# Editing a minibinder against amidophosphoribosyltransferase

The starting design was a helical, 70-residue minibinder against amidophosphoribosyltransferase from a Lachnospiraceae bacterium.

Target: MRIADRIVDIVYPRRCPVCDDAVTGPGHFICEECADSFTGVEDPYCMKCGSPLKDSGTVMCRDCVRRDHDFVSGRAAFLYDDLLKESVYRFKYGGRAEYADYYADILAKNLEPYIKSCGADAIIPIPLHPGRLRKRGYNQAGLLAAGLSRHFDIPLRNDILSRPVKTGAQKSLGAGQRQNNLKKAFKIDSDVVKLKNTLLVDDIYTTGATMDAAAGCLKAAGVRNVYYVVLGIANVD

Starting binder: MSLLEELKKELNKKELEILKFLLDNGEIDINNIFMEVDNVDLTDEEYEIADKVIKKLYKEMKKRGIKFIR

Modelled complex:
Amino acid sequence: MRIADRIVDIVYPRRCPVCDDAVTGPGHFICEECADSFTGVEDPYCMKCGSPLKDSGTVMCRDCVRRDHDFVSGRAAFLYDDLLKESVYRFKYGGRAEYADYYADILAKNLEPYIKSCGADAIIPIPLHPGRLRKRGYNQAGLLAAGLSRHFDIPLRNDILSRPVKTGAQKSLGAGQRQNNLKKAFKIDSDVVKLKNTLLVDDIYTTGATMDAAAGCLKAAGVRNVYYVVLGIANVD
Amino acid sequence: MSLLEELKKELNKKELEILKFLLDNGEIDINNIFMEVDNVDLTDEEYEIADKVIKKLYKEMKKRGIKFIR
């Protein structure tokens, strides 16, 4: 740890991802009382998408039975309950970028066997819209991916996926007609994609639309296997 | 009253238009709007308005008793 980093910690103490109180002491990411406060995803969960299942007699949620997803599988560390929702709100809208250090540690700890089993050649964060990146100052998924890259010694590739720049304002034709342009799309920015296995990273899984779009884009570019991990999951079967 | 009904009381005309657009055309569940807004392609102006809606939603959720641990 550099001397400059220690001085910043003294003047601008880190905030706890759970209670948002100042955390004292260098190297601490969370209050001792608050450690392990998020609710982990437990068995049974969907073997495809990681969503909690209510019935131990099933291995896949209804969505994954009904739909083909381009990803091989994915996992979530925690339930997106009220506590995690508050934490993620501050992470995204309260400028609490430092929460990512704790989030990456608990992601790594909770999902290590799964992540290792993926055999990923690269960790790829879900990109944030450029306008949002400028205003927020960071990509949440990017911070999580960076932490996982360091933990597992897997190359971080934040240069592969991007959101297309919205070119030219389109006249509003009405809510229904504009509907076709609302879902985000991704593009591949790398001239050469040599990746067999990739691990996508995002903060929260809801409907799976983001992962479907990203995995579809990567698969169309020649990636063989797409996996993902997310901090939290809101979709419960 | 529902979270959505309470939220609508706090929104101006432009904010209501954006909220309706997100729920109807973006197919966003109000309970997931915090994370789903980033997934929808909006103009910079629309994101600015959406952020105001998000902040008001957060305030309304706090009123309904979303609790931090101590």

The binder's third helix lay at the center of the interface, with F34 against target K85 and Y89, and D38 among basic side chains. Its fourth helix ran past target K135, R132, Y93 and E86, while its second met L182. All structures and binding outcomes here were computed, not measured.

Each design was compared with its parent, the best design up to that point. Edited residues belong to the binder, and their contact partners to the target.

## F34->R/I66->L

F34 lay against K85 and Y89, its backbone hydrogen-bonding to K92 and Y93, while I66 grazed D82 and E86. This pair yielded a far looser predicted binder, with no reliable placement on the target. Arginine may have been unwelcome near the target's lysines, though its effect was not isolated.

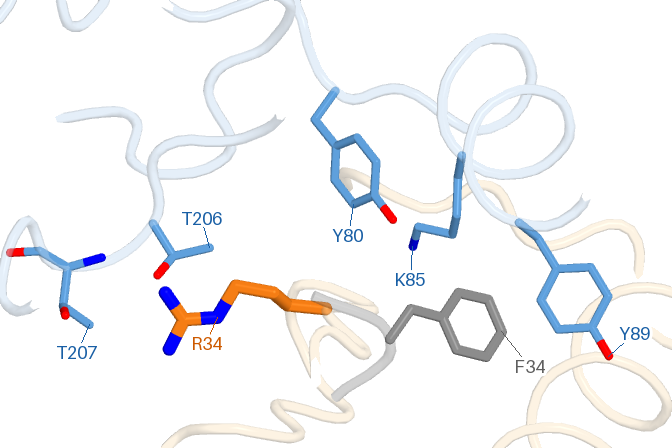
F34->R, overlaid on the parent's pose near target K85 and Y89, with the old side chain gray, the new one orange and target residues blue. Each close-up shows one of several predicted models, with close polar atoms joined by dashes; only those that persist from model to model count as bonds in the text.

## N25->E/D41->N

N25 touched L182, and D41 formed a salt bridge with R163 and a backbone hydrogen bond with L182. The change badly hurt predicted binding. The binder shifted: N41 hydrogen-bonded to R163, E25 only brushed N180 and K184, and F21 lost A175, R178 and L182. Removing the charge at 41 may have loosened an anchor.

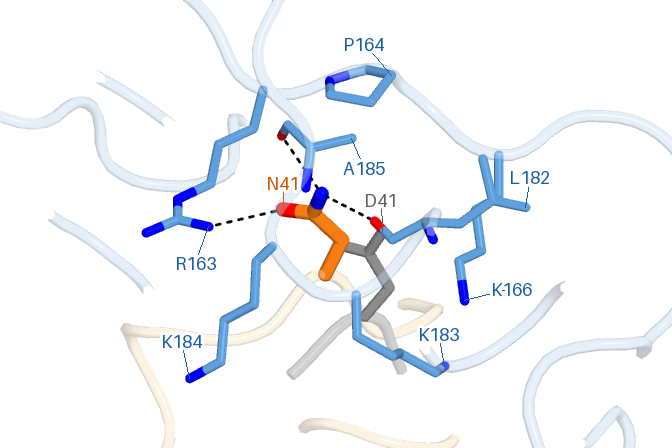
D41->N near target R163, K166 and L182.

## N25->E/M61->E

N25 rested on L182, and M61 scarcely reached K85. Versus the parent, this design was predicted to bind about equally well. E25 found no lasting partner, and E61 formed a salt bridge with K85. Losses elsewhere, including the D41 bridge to R163, may have offset that gain.

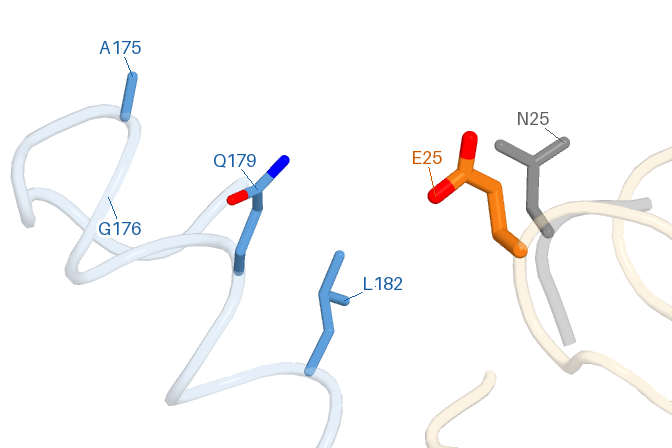
N25->E near target Q179 and L182.

## L42->E/E48->R

L42 skimmed H129 and K166, while E48 formed a salt bridge with K135. The expected effect on affinity was severely detrimental, and no dependable pose emerged. Arginine at 48 would turn attraction to K135 into repulsion, a plausible cause, although E42 may have contributed.

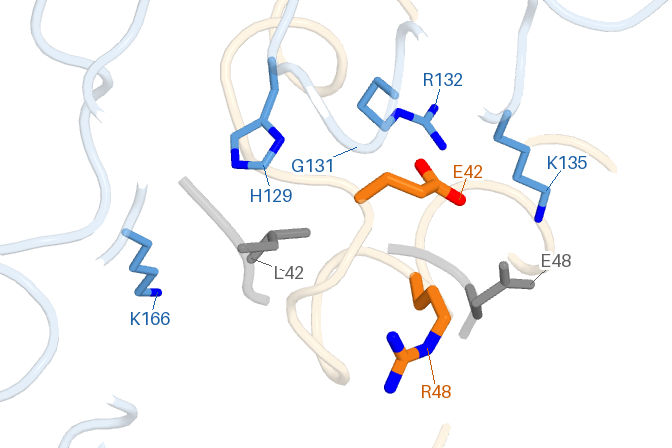
L42->E/E48->R, overlaid on the parent's pose near target H129, K135 and K166.

## I54->K/M61->Y

I54 sat against Y93, and M61 lay just within reach of K85. Predicted affinity went sharply down, and the binder could not be placed with confidence. Lysine may have suited the aromatic surface poorly, or tyrosine may have crowded position 61.

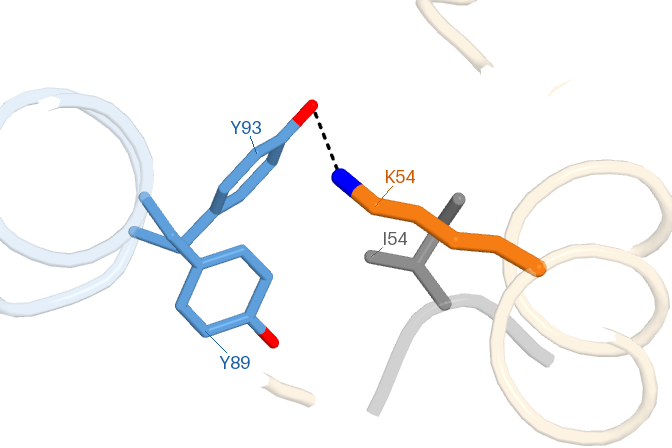
I54->K near target Y89 and Y93.

## D41->N/Y47->F

D41 paired with R163 and the L182 backbone, while Y47 leaned on H129 and R132. Recognition of the target was predicted to deteriorate greatly. F47 kept both neighbors, but the binder shifted and N41 touched only K166. Both designs containing D41->N moved and fared badly, which suggests that this basic region favored a carboxylate.

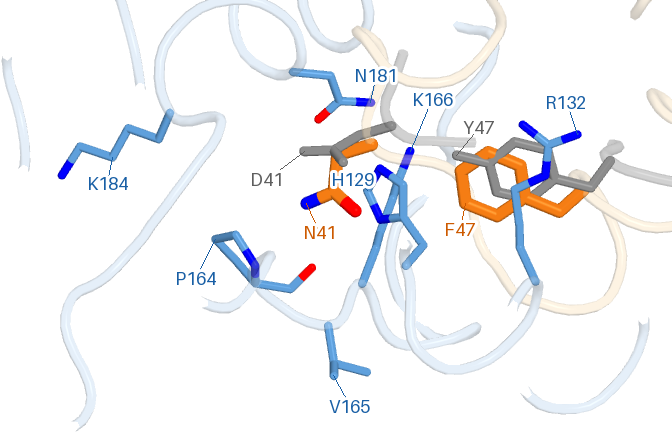
D41->N/Y47->F near target H129, R132 and K166.

## L42->Q/K55->F

L42 made only glancing contact with H129 and K166, as did K55 with Y89. These edits yielded a looser predicted binder. Both new side chains stayed marginal, while nearby contacts rearranged and the D38 backbone lost its hydrogen bond to R163. The contacts did not clearly explain the decline.

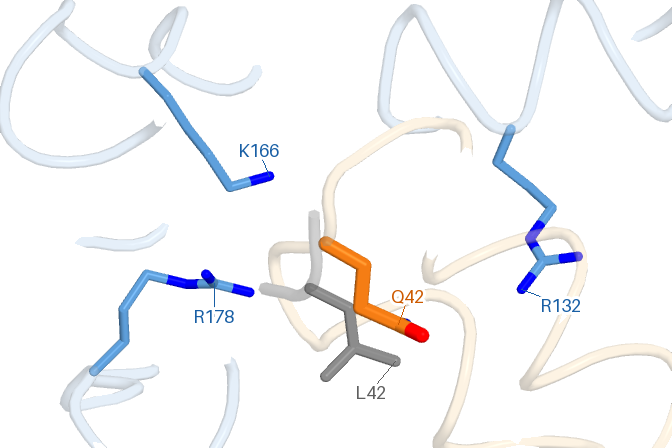
L42->Q near target R132, K166 and R178.

## N25->E/I66->M

N25 contacted L182, and I66 hovered at the edge of D82 and E86. The change helped predicted binding, and this design became the parent. M66 settled against D82, K85 and E86, whereas E25 only grazed N180. Elsewhere, N39 gained a hydrogen bond to R163, and F21 and V40 left L182. Methionine's flexible reach may have helped, but neither edit was tested alone.

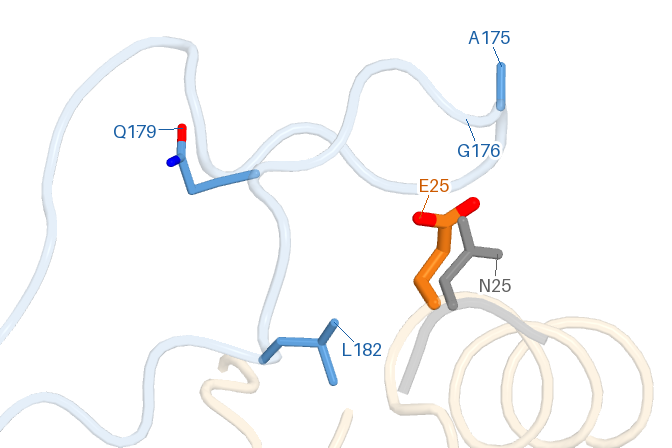
N25->E near target Q179 and L182.

## E25->L/V37->Y

E25 was barely in contact with N180, and V37 with Y93 and R132. Versus the new parent, this design was predicted to bind far worse. Yet L25 met L182 and Y37 met Y93, so the contacts left the result unexplained. Losing negative charge or adding bulk to the central helix might have outweighed the extra packing.

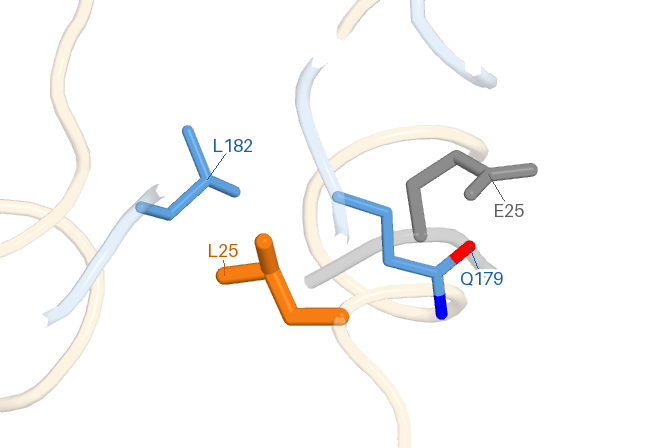
E25->L near target Q179 and L182, with the parent overlaid on the new pose.

## M35->A/K55->P

M35 lay against Y80 and I204, and K55 lightly touched Y89. The expected effect on affinity was beneficial, and both edits were carried forward. A35 kept those neighbors and added a backbone hydrogen bond to K92, although F34 lost its bond to Y93. P55 remained peripheral. The smaller alanine may have let the backbone approach more closely, but proline, which usually bends or breaks a helix, could also have mattered.

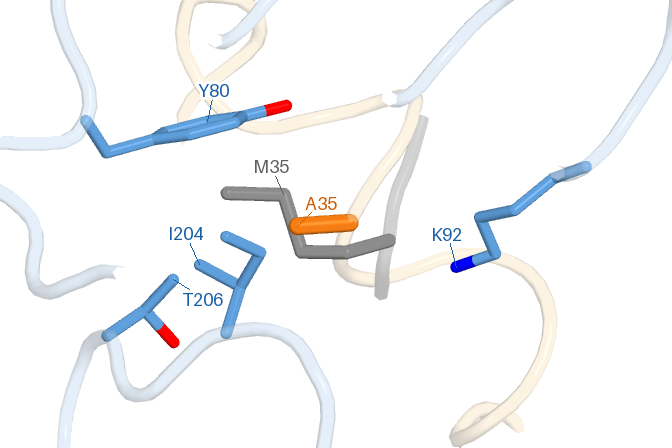
M35->A near target Y80, K92 and I204.

## F21->N/A35->V

F21 rested on R178, while A35 touched Y80 and I204 and bonded through its backbone to K92. Predicted affinity went down. N21 had no stable contact, and V35 kept its packing but lost the K92 bond. Valine's branching may have held the backbone away, and a new salt bridge from E25 to R178 apparently did not compensate.

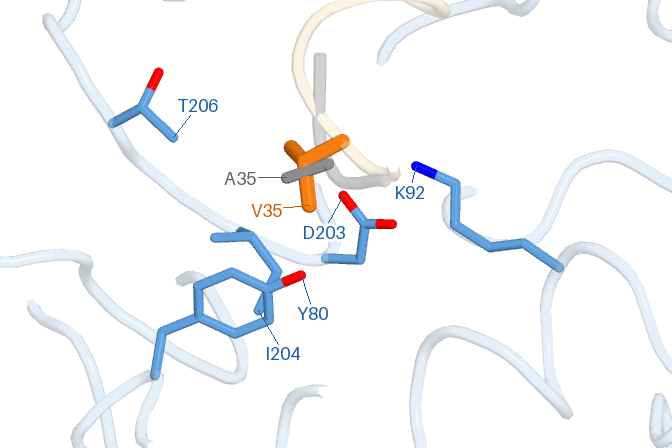
A35->V near target Y80, K92 and I204.

## D38->Y/K67->E

D38 formed salt bridges with K92, R132 and R136, hydrogen-bonded to Q140 and touched L128. K67 only brushed D82. Recognition was expected to deteriorate severely, and modelling gave no trustworthy pose. A bulky, neutral ring probably could not replace a compact carboxylate in that basic pocket, though E67 may also have repelled D82.

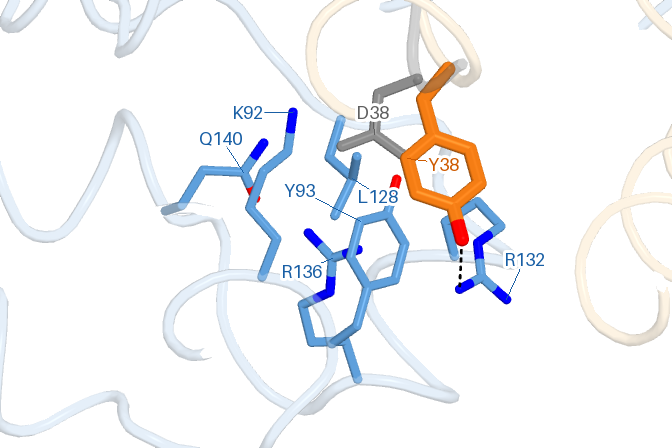
D38->Y near target K92, R132, R136 and Q140.

## Y47->G/I54->L

Y47 hydrogen-bonded to H129 and lay against it and R132, while I54 touched Y89 and Y93. These edits yielded a binder predicted to be roughly equivalent to the parent, which was retained. G47 hardly reached R132, L54 kept only Y93, and F34 gained contact with Y93. The ring at 47 therefore seemed dispensable, at least alongside L54.

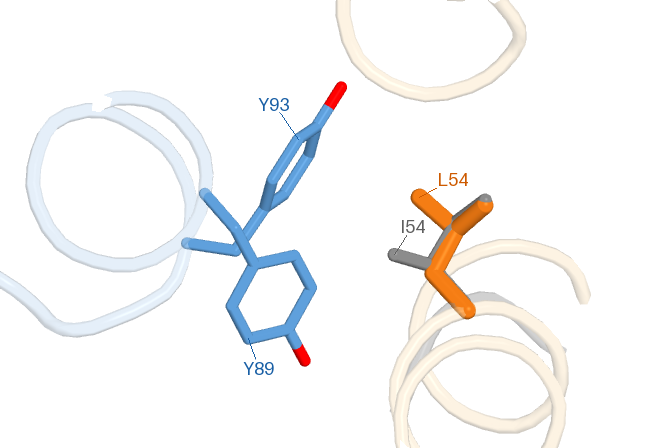
I54->L near target Y89 and Y93.

## I54->F/Y58->K

I54 spanned Y89 and Y93, and Y58 spanned E86 and Y89. The change hurt predicted binding. F54 retained only Y93 and K58 only Y89, while A35 lost its bond to K92 and M66 left E86. Since L54 had given up Y89 without a net penalty, phenylalanine's bulk or the missing ring at 58 seemed likelier causes.

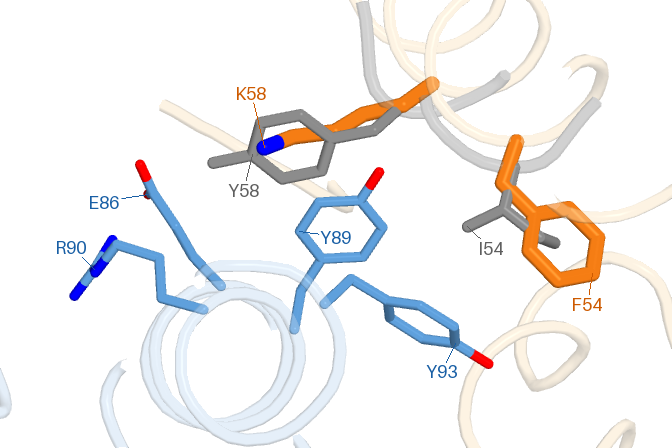
I54->F/Y58->K near target E86, Y89 and Y93.

## E36->V/Y58->R

E36 touched and hydrogen-bonded to T206, and Y58 lay over E86 and Y89. Versus the parent, this design was predicted to bind far worse. V36 still touched T206 but could not form the hydrogen bond. R58 kept Y89 and made a salt bridge with E86, while K62 lost its packing there. The new ion pair apparently could not make up for the lost ring, the lost polar contact, or both.

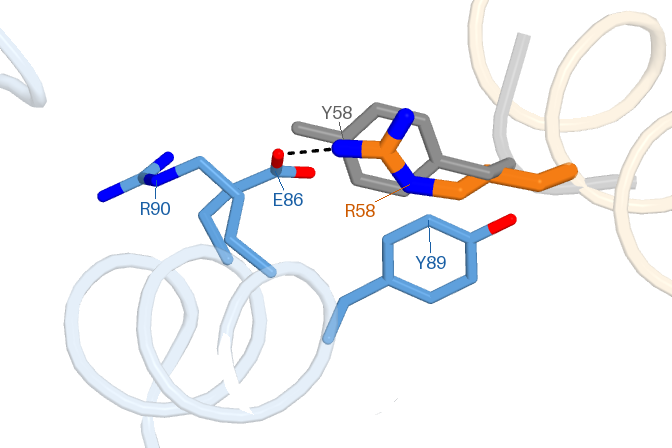
Y58->R near target E86, Y89 and R90.

## The best design

The best design carried N25->E/M35->A/K55->P/I66->M. It was predicted to bind far better than the start, with a confidently modelled interface.

Final binder: MSLLEELKKELNKKELEILKFLLDEGEIDINNIFAEVDNVDLTDEEYEIADKVIPKLYKEMKKRGMKFIR

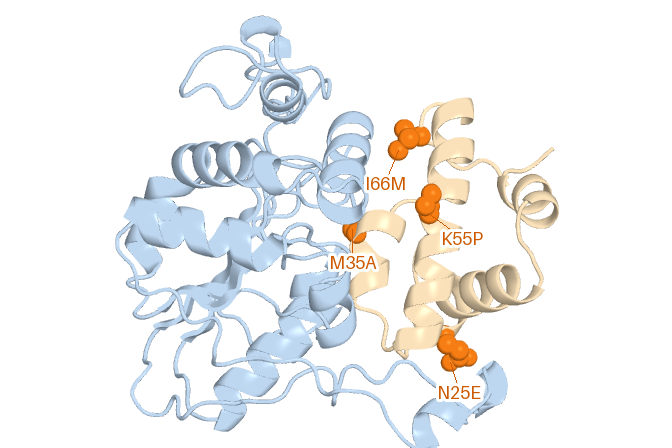
The whole final complex, with the target pale blue, the binder pale orange and side chains that differ from the start as orange spheres.

## What this target wants

The predictions favor acidic binder residues facing the target's basic surface. D38 sat at the center, paired with target K92, R132 and R136. Around it in the final design, binder D41 paired with K166, D44 with R134, E46 with R178, and D51 with R132 and K135. Binder E36 and N39 supplied hydrogen bonds to target T206, R163 and T210.

They also favor close, uncrowded packing: an aromatic residue at binder position 34 against target Y89, a small one at 35 beside Y80 and I204, isoleucine or leucine at 54 against Y93, tyrosine at 58 over E86 and Y89, and methionine at 66 beside D82 and E86. Position 47 appeared more forgiving.

The changes to avoid, on these predictions, are removing the acid at binder position 38 or 41, placing positive charge at 34, 48, 54 or 58, and adding bulk at 37 or branching at 35. Because every edit came with a partner, these preferences remain inferences, and an added contact alone was no guarantee of better predicted binding.